# Side-chain changes in a nanobody modelled against a bacterial PqqA binding protein

The nanobody covers a surface of the bacterial PqqA binding protein made up of several helices, a neighbouring stretch of strand and short connecting loops. This surface mixes nonpolar side chains with many acidic ones and a few arginines. All structures and binding outcomes described here come from computation, not from experiment.

Target sequence: MRAEETDVPRLPRGVKLKYDQVRERHVLLAPERAFDIDETAAAVLELVDGQRTCGQIVDALALRFDEKREVIADDVRDMIGDLIARRVIER

Starting nanobody sequence: QLQLVESGGGLVQAGGSLRLSCTASGSTWVMGWFRQGPGKEREFVAYIPKLLSRTYYADSVKGRFTISRDNAKNTLYLQMNSLKSEDTAVYYCAAGTLFTKDDADVWGKGTRVTVSS

Computed backbone of the complex, before any changes:
Amino acid sequence: MRAEETDVPRLPRGVKLKYDQVRERHVLLAPERAFDIDETAAAVLELVDGQRTCGQIVDALALRFDEKREVIADDVRDMIGDLIARRVIER
Amino acid sequence: QLQLVESGGGLVQAGGSLRLSCTASGSTWVMGWFRQGPGKEREFVAYIPKLLSRTYYADSVKGRFTISRDNAKNTLYLQMNSLKSEDTAVYYCAAGTLFTKDDADVWGKGTRVTVSS
Repeated sequence: MRAEETDVPRLPRGVKLKYDQVRERHVLLAPERAFDIDETAAAVLELVDGQRTCGQIVDALALRFDEKREVIADDVRDMIGDLIARRVIER
Repeated sequence: QLQLVESGGGLVQAGGSLRLSCTASGSTWVMGWFRQGPGKEREFVAYIPKLLSRTYYADSVKGRFTISRDNAKNTLYLQMNSLKSEDTAVYYCAAGTLFTKDDADVWGKGTRVTVSS
């Protein structure tokens, strides 16, 4: 299910985004497991703070990557929606 | 659920080339290739994120293999050049939002590549 632009996603308690300098990769740390994630997923998750709407996250990424909003909006909303459905992040 | 269908595997002589394709039934954040050779563990080959054009390769294939994707067609490609007998393996398309070099959310059934000398 795709996230709505008005959704305000957040990391659940005990979930943290980290950069592992030794292994040179982004890690999403959860209470009983860790996920290696790519740099583009990390860029999205850095903006998941429980204050920005999904629409504001899309706007920020479009500006950061100098990219048209329409190119990235559906993809970012799909990614956030998937992580919400899997309870990796919360709406 | 997301489904992945590989094609393009076959028999090829050493030094030759082959192009693998993988069609996904829907959009996915990261797509990539793994392979499993005879008597070996499955190993990472390459992956490509959707949003940025940066690509990642295992050292054993750098300079010989090129990964690409056509997001409009939800299709992933692996161009394999200068093939060696050690490249003989079943090649698996893999995809997901939570993607590592050891695992992925979704896997294809694989396509066999045999490199003869």

Residues are numbered sequentially along each chain, not by an antibody scheme, and every change is made in the binder. At the start, binder W29 in the first antigen-binding loop (CDR1) lies against the target's helices. The CDR2 region meets target D38, E39 and T40, while CDR3 reaches from target F35 and D36 to D82 and R86. Each design is made from, and compared with, the running best, which is initially the starting nanobody.

(1) W29F is predicted to impair binding. The tryptophan hydrogen-bonds to target D38 and T40 and rests against T40, A41, V44, D75 and M79, whereas the variant cannot be placed with confidence. Phenylalanine is smaller and has no ring NH to donate a hydrogen bond, which may matter with the neighbouring binder residues as they stand. The change is dropped.

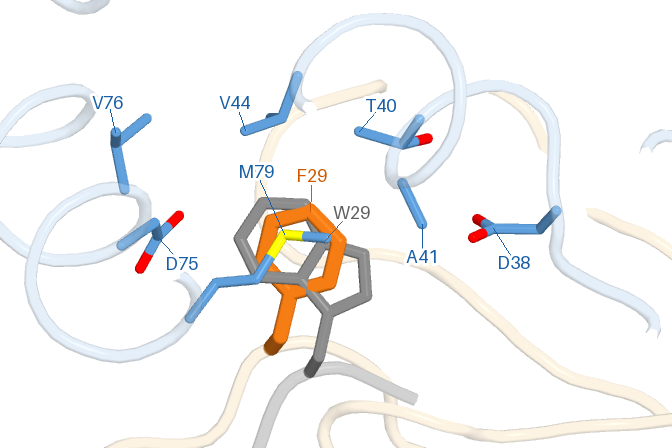
W29F is shown near target D38, T40, A41 and M79, with the old side chain in gray, the new one in orange and target residues in blue. The close-ups each come from a single predicted structure, whose polar contacts are dashed; the text goes by what most predictions agree on, which may be fewer bonds.

(2) Y47F leaves predicted binding about the same. At the edge of CDR2, the tyrosine lies against target D38, which the phenylalanine only grazes. Binder Y56 picks up contact with D38 and shifts its hydrogen bond to the backbone of target E39, while binder L98 loses contact with target R86. These shifts may offset one another, and Y47 stays.

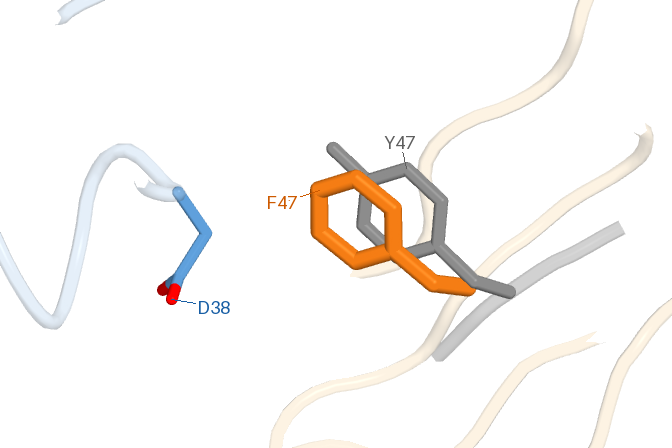
Y47F is shown beside target D38.

(3) With W29F, V30T, P49V and K101R together, the design is less likely to bind, by the model. Beforehand, W29 is extensively engaged and P49 sits against target D38 and T40, while V30 and K101 only brush target D38 and R25, respectively. No reliable arrangement emerges for the variant, so the loss cannot be traced to a particular change. None is kept.

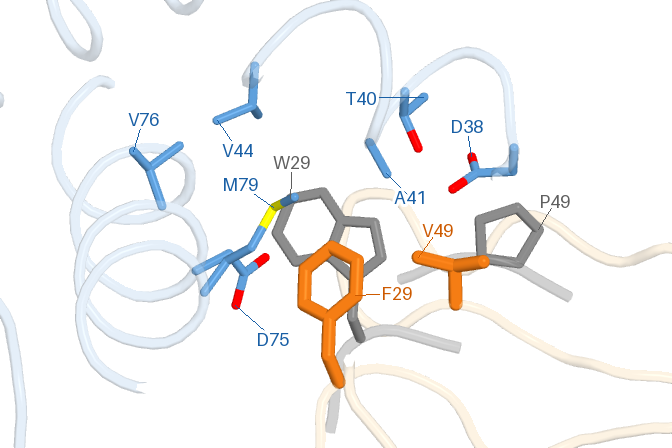
W29F and P49V are shown with target D38, T40, D75 and M79.

(4) D105N, in CDR3, is predicted to diminish binding. The aspartate forms a salt bridge with target R86 but also lies near the like-charged target D82. The variant's placement is uncertain, though a neutral amide would remove both effects, which suggests that the attraction outweighs the repulsion. The running best is unchanged.

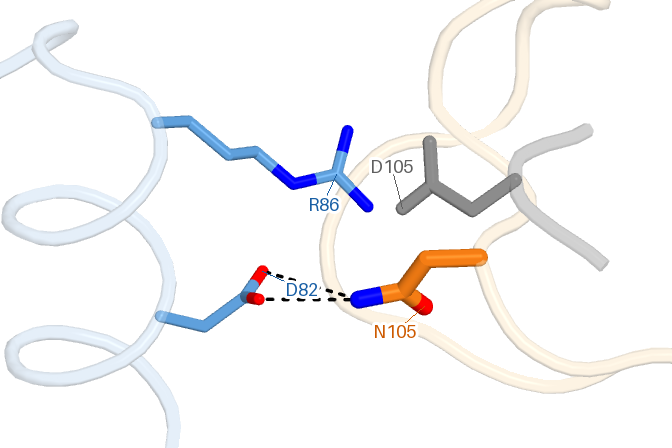
D105N is shown with target D82 and R86.

(5) The model expects P49K to impair binding. This CDR2 proline fits against target D38 and T40, and the lysine variant has no dependable docking position. Although a positive charge might seem suited to this acidic stretch, the space is perhaps too tight for so long a side chain. The change is discarded.

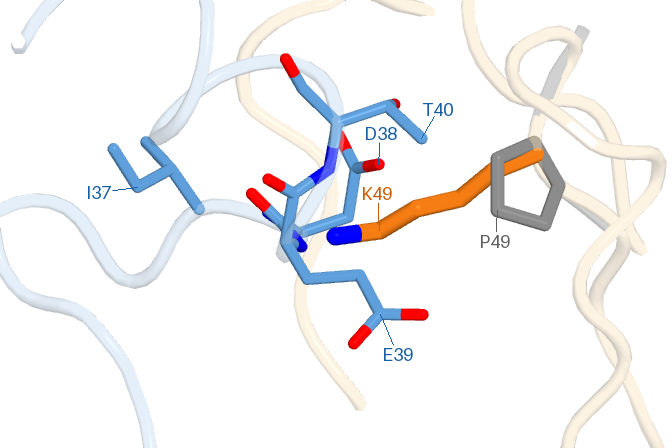
P49K is laid onto the earlier design's pose, beside target I37, D38, E39 and T40.

(6) Y56G makes binding less likely, by the model. The tyrosine, at the far end of the CDR2 region, hydrogen-bonds to target E39. Glycine has no side chain to reach that carboxylate and also loosens the backbone. Either could contribute, but the variant complex is too uncertain to tell, and Y56 is retained.

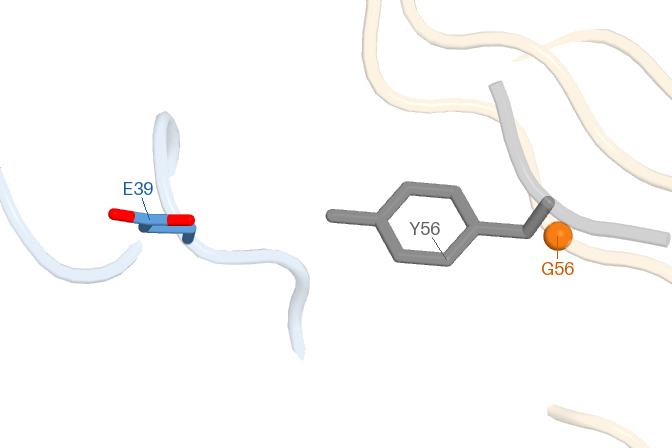
Y56G is shown beside target E39.

(7) D105E is predicted to improve binding. Glutamate keeps the salt bridge with target R86 and no longer sits close to target D82. Its extra methylene probably lets the carboxylate reach the arginine while avoiding the neighbouring acid. This design becomes the running best.

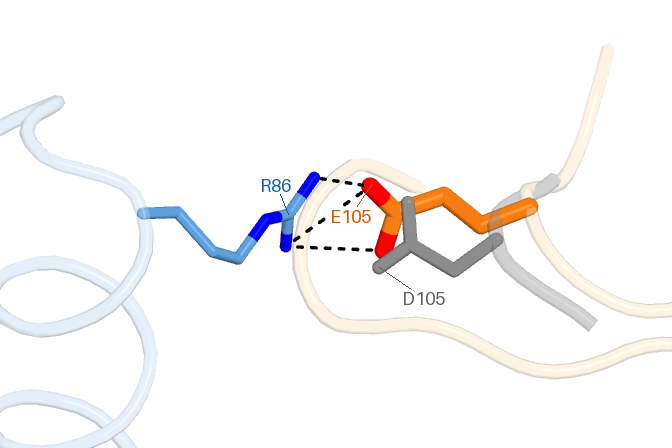
D105E is shown beside target R86.

(8) F99I, in CDR3, diminishes predicted binding. Both the old and the new residue make only glancing contact with target D36, I37 and D38, so the contacts do not explain the result. F99 stays.

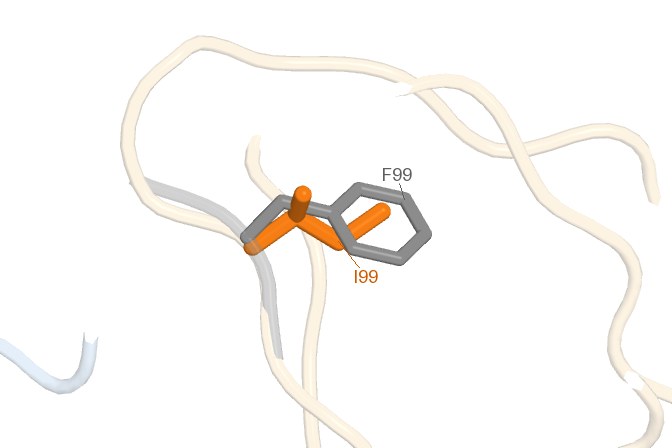
F99I is shown with no target residue close enough to be drawn.

(9) With T97R, the design is far less likely to bind, by the model. This CDR3 threonine nestles against target M79 and L83 and hydrogen-bonds to D82, a setting suited to a small side chain with both a methyl and a hydroxyl. Arginine could in principle pair with D82, but the model finds no convincing fit, possibly because of its bulk. The change is rejected.

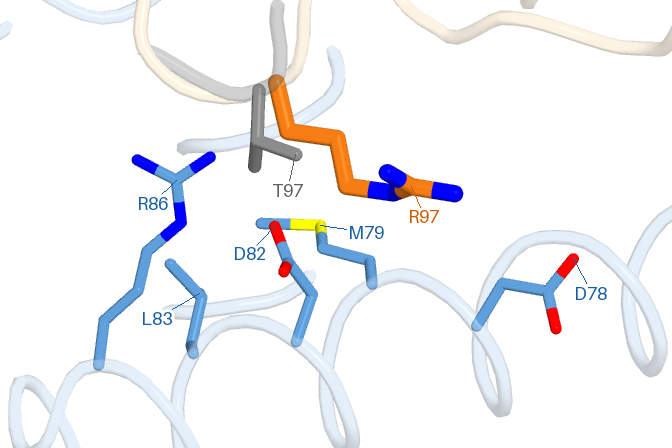
T97R is shown with target D78, M79, D82, L83 and R86.

(10) Combining W29F, R54S, D102R and D103N is predicted to impair binding severely. Besides replacing the tryptophan, the set removes the charges that pair binder R54 with target E39 and binder D102 with target R25. Binder D103 has no consistent target contact to lose. The lost charge pairing may contribute, but the new contacts are unresolved and no change is isolated. The running best stands.

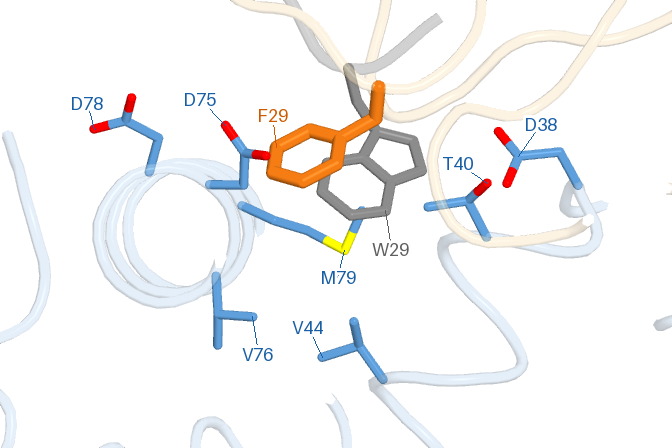
W29F is shown among target D38, T40, V44, D75 and M79.

(11) W29F, L51S, L52F and L98I together greatly diminish predicted binding. In the running best, binder L51 contacts target T40 and I72, binder L52 contacts target F65 and E67, and binder L98 contacts target F35 and R86. The variant yields no trustworthy complex. Reshaping nonpolar side chains in all three loops may disturb too much of the fit at once, and the set is dropped.

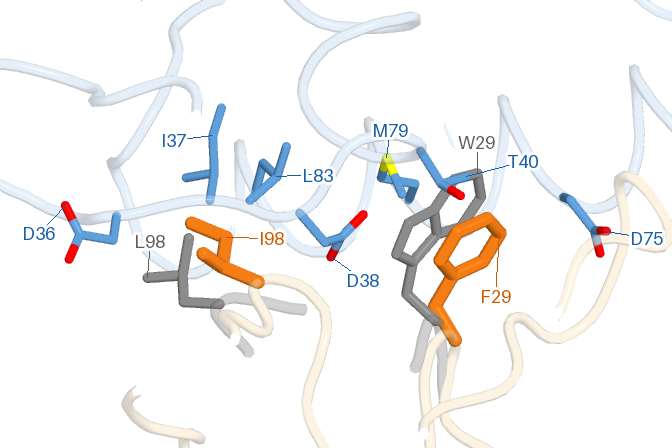
W29F and L98I are shown with target I37, D38, T40, M79 and L83.

(12) R54Y, in CDR2, is predicted to impair binding. The arginine's salt bridge with target E39 gives way to a faint contact between the tyrosine and target F65. The ring apparently gains too little to make up for the lost charge pair, so R54 remains.

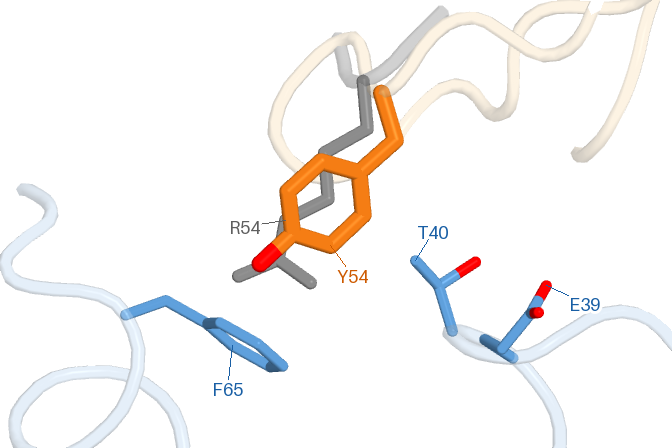
R54Y is shown with target E39, T40 and F65.

(13) D102Y makes no appreciable difference to predicted binding. The CDR3 aspartate forms a salt bridge with target R25 but lies near the like-charged target D36, while the tyrosine simply leans on R25. Giving up an attraction along with a repulsion may roughly balance out. The change is not carried forward.

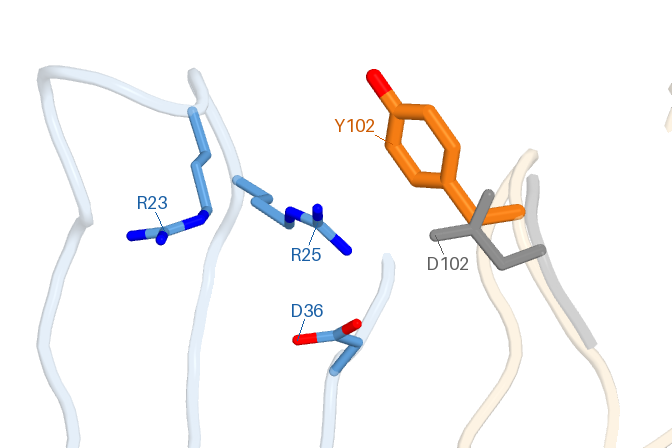
D102Y is shown with target R23, R25 and D36.

(14) T100S, in CDR3, is predicted to boost binding greatly. Threonine rests against target D36 and I37, whereas serine stays against D36 and hydrogen-bonds to it. Binder F99 also gains a backbone-to-backbone hydrogen bond with D36, and binder V30 and K101 settle against target D38 and R25, respectively. Removing the methyl group plausibly lets the loop sit closer to the target's strand. This design, carrying T100S and D105E, becomes the running best.

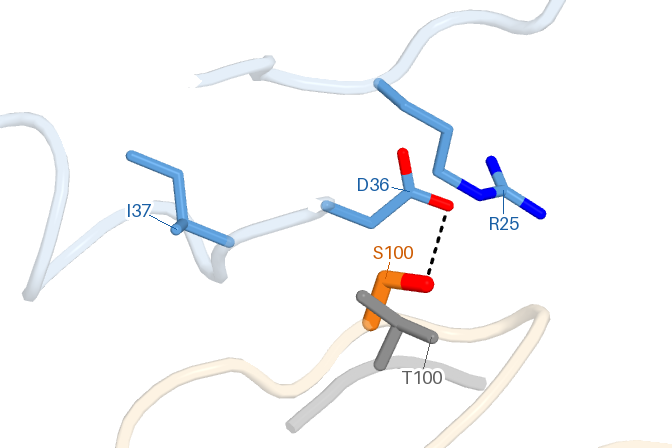
T100S is shown with target R25, D36 and I37.

(15) With W29F, V30I, P49V and D102T together, the design is more likely to bind, by the model. F29 keeps contact with target A41 and M79 but lacks the tryptophan's hydrogen bonds and wider reach. I30 and V49 preserve contact with target D38 and T40, respectively. T102 gives up salt bridges with target R23 and R25, but replaces the repulsion from target D36 with a hydrogen bond. Elsewhere, binder Y47 gains a hydrogen bond to target D38, binder K50 a salt bridge with target D78, and binder L51 contact with target D75. The hydrogen bonds from binder F99 and S100 to D36 disappear, as does binder K101's contact with R25. Since W29F alone impairs predicted binding in design 1, its effect appears to depend on its surroundings, though no single change can take the credit here. All four enter the running best.

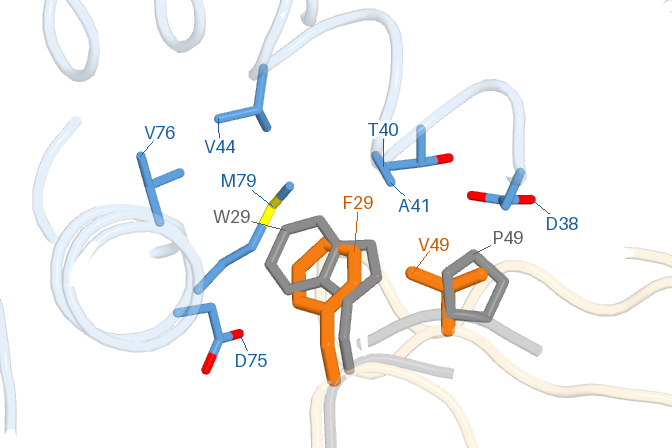
W29F and P49V are shown near target D38, T40, A41, D75 and M79.

(16) Y56P sharply diminishes predicted binding. The tyrosine lies against target E39 and hydrogen-bonds to it, while proline makes no lasting target contact. Binder R54 regains a salt bridge with E39, which does not make up the difference. Together with design 6, this suggests that the tyrosine side chain matters, although proline may also strain the backbone. Y56 is kept.

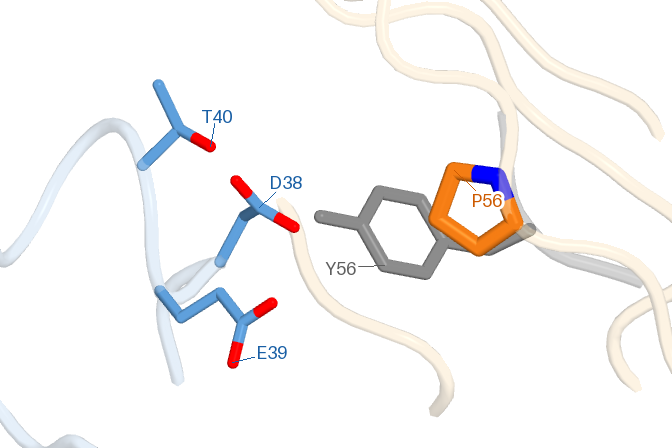
Y56P is shown with target D38, E39 and T40.

(17) F29I leaves the design much less likely to bind, by the model. Isoleucine still touches target M79 but exchanges A41 for the acidic D78. Binder R54 also loses a hydrogen bond to target T40, and binder T97 and L98 lose contact with target M79 and I37, respectively. A short, branched side chain seems unable to fill the space between the helices as an aromatic ring does. F29 stays.

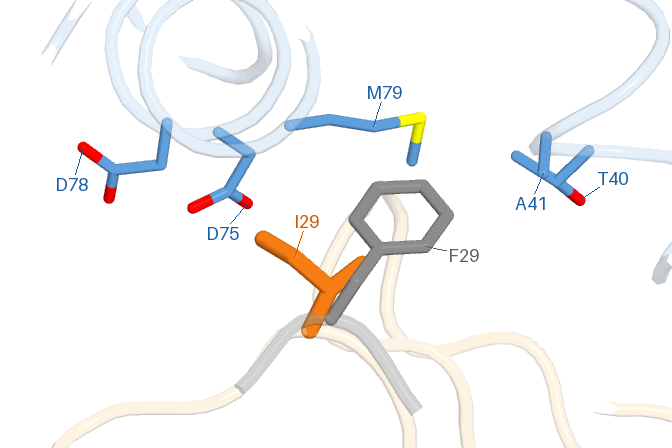
F29I is shown with target T40, A41, D75, D78 and M79.

(18) The combination of I30N, V49S, L52W and R54W is predicted to impair binding. N30 hydrogen-bonds to target D38 instead of resting against it, and S49 stays against target T40. W52 extends beyond target F65 and E67 to T40, L61 and I72, while W54 trades a hydrogen bond to T40 for contact with T40 and F65. Meanwhile, binder F29 shifts from target A41 to D75, binder K50 loses its salt bridge with target D78, and binder L98 leaves target V88. The larger rings may push the rest of the interface out of place, but the changes are not tested separately. None is adopted.

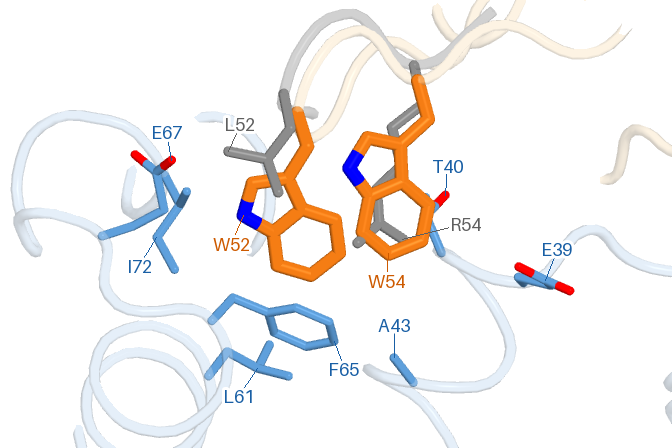
L52W and R54W are shown with target T40, L61, F65, E67 and I72.

The best design overall is design 15, which carries W29F, V30I, P49V, T100S, D102T and D105E. Its interface is modelled with confidence, and it is predicted to be far more likely to bind than the starting nanobody.

Final sequence: QLQLVESGGGLVQAGGSLRLSCTASGSTFIMGWFRQGPGKEREFVAYIVKLLSRTYYADSVKGRFTISRDNAKNTLYLQMNSLKSEDTAVYYCAAGTLFSKTDAEVWGKGTRVTVSS

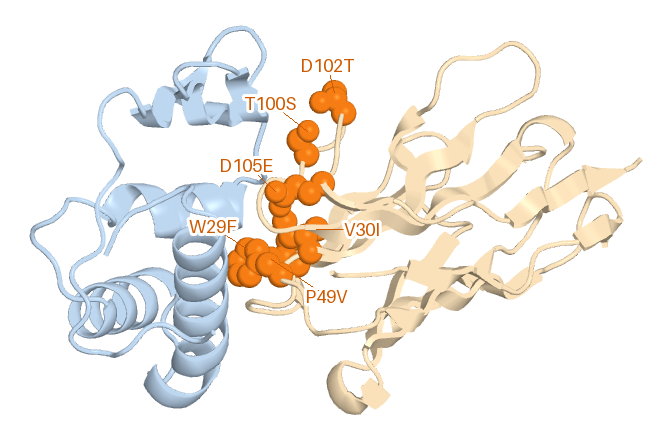
The whole final complex is shown with the target in pale blue, the binder in pale orange and the side chains that differ from the start as orange spheres.

Against this target's helices, the predictions favor an aromatic residue at binder position 29 that reaches target A41 and M79. Phenylalanine serves there in the company of I30, V49, S100 and T102, but not as a lone change to the starting design. Around it, the favored binder has a compact residue at 49, a small hydroxyl-bearing one at 97, and leucines at 51, 52 and 98 covering target I72, F65 and the F35/L83 patch, respectively.

For the polar surface, the model favors binder Y56 at target E39 and binder R54 near target E39 and T40. The best design also pairs binder Y47 with target D38 and binder K50 with target D75 and D78. The clearest single gains in predicted binding come from small adjustments: serine at 100 beside target D36, and glutamate at 105 reaching target R86 while clearing D82. Position 102 appears more tolerant. The predictions argue against long cationic side chains at 49 or 97, isoleucine at 29 or 99, aromatic replacements at 54, glycine or proline at 56, and loss of the negative charge at 105.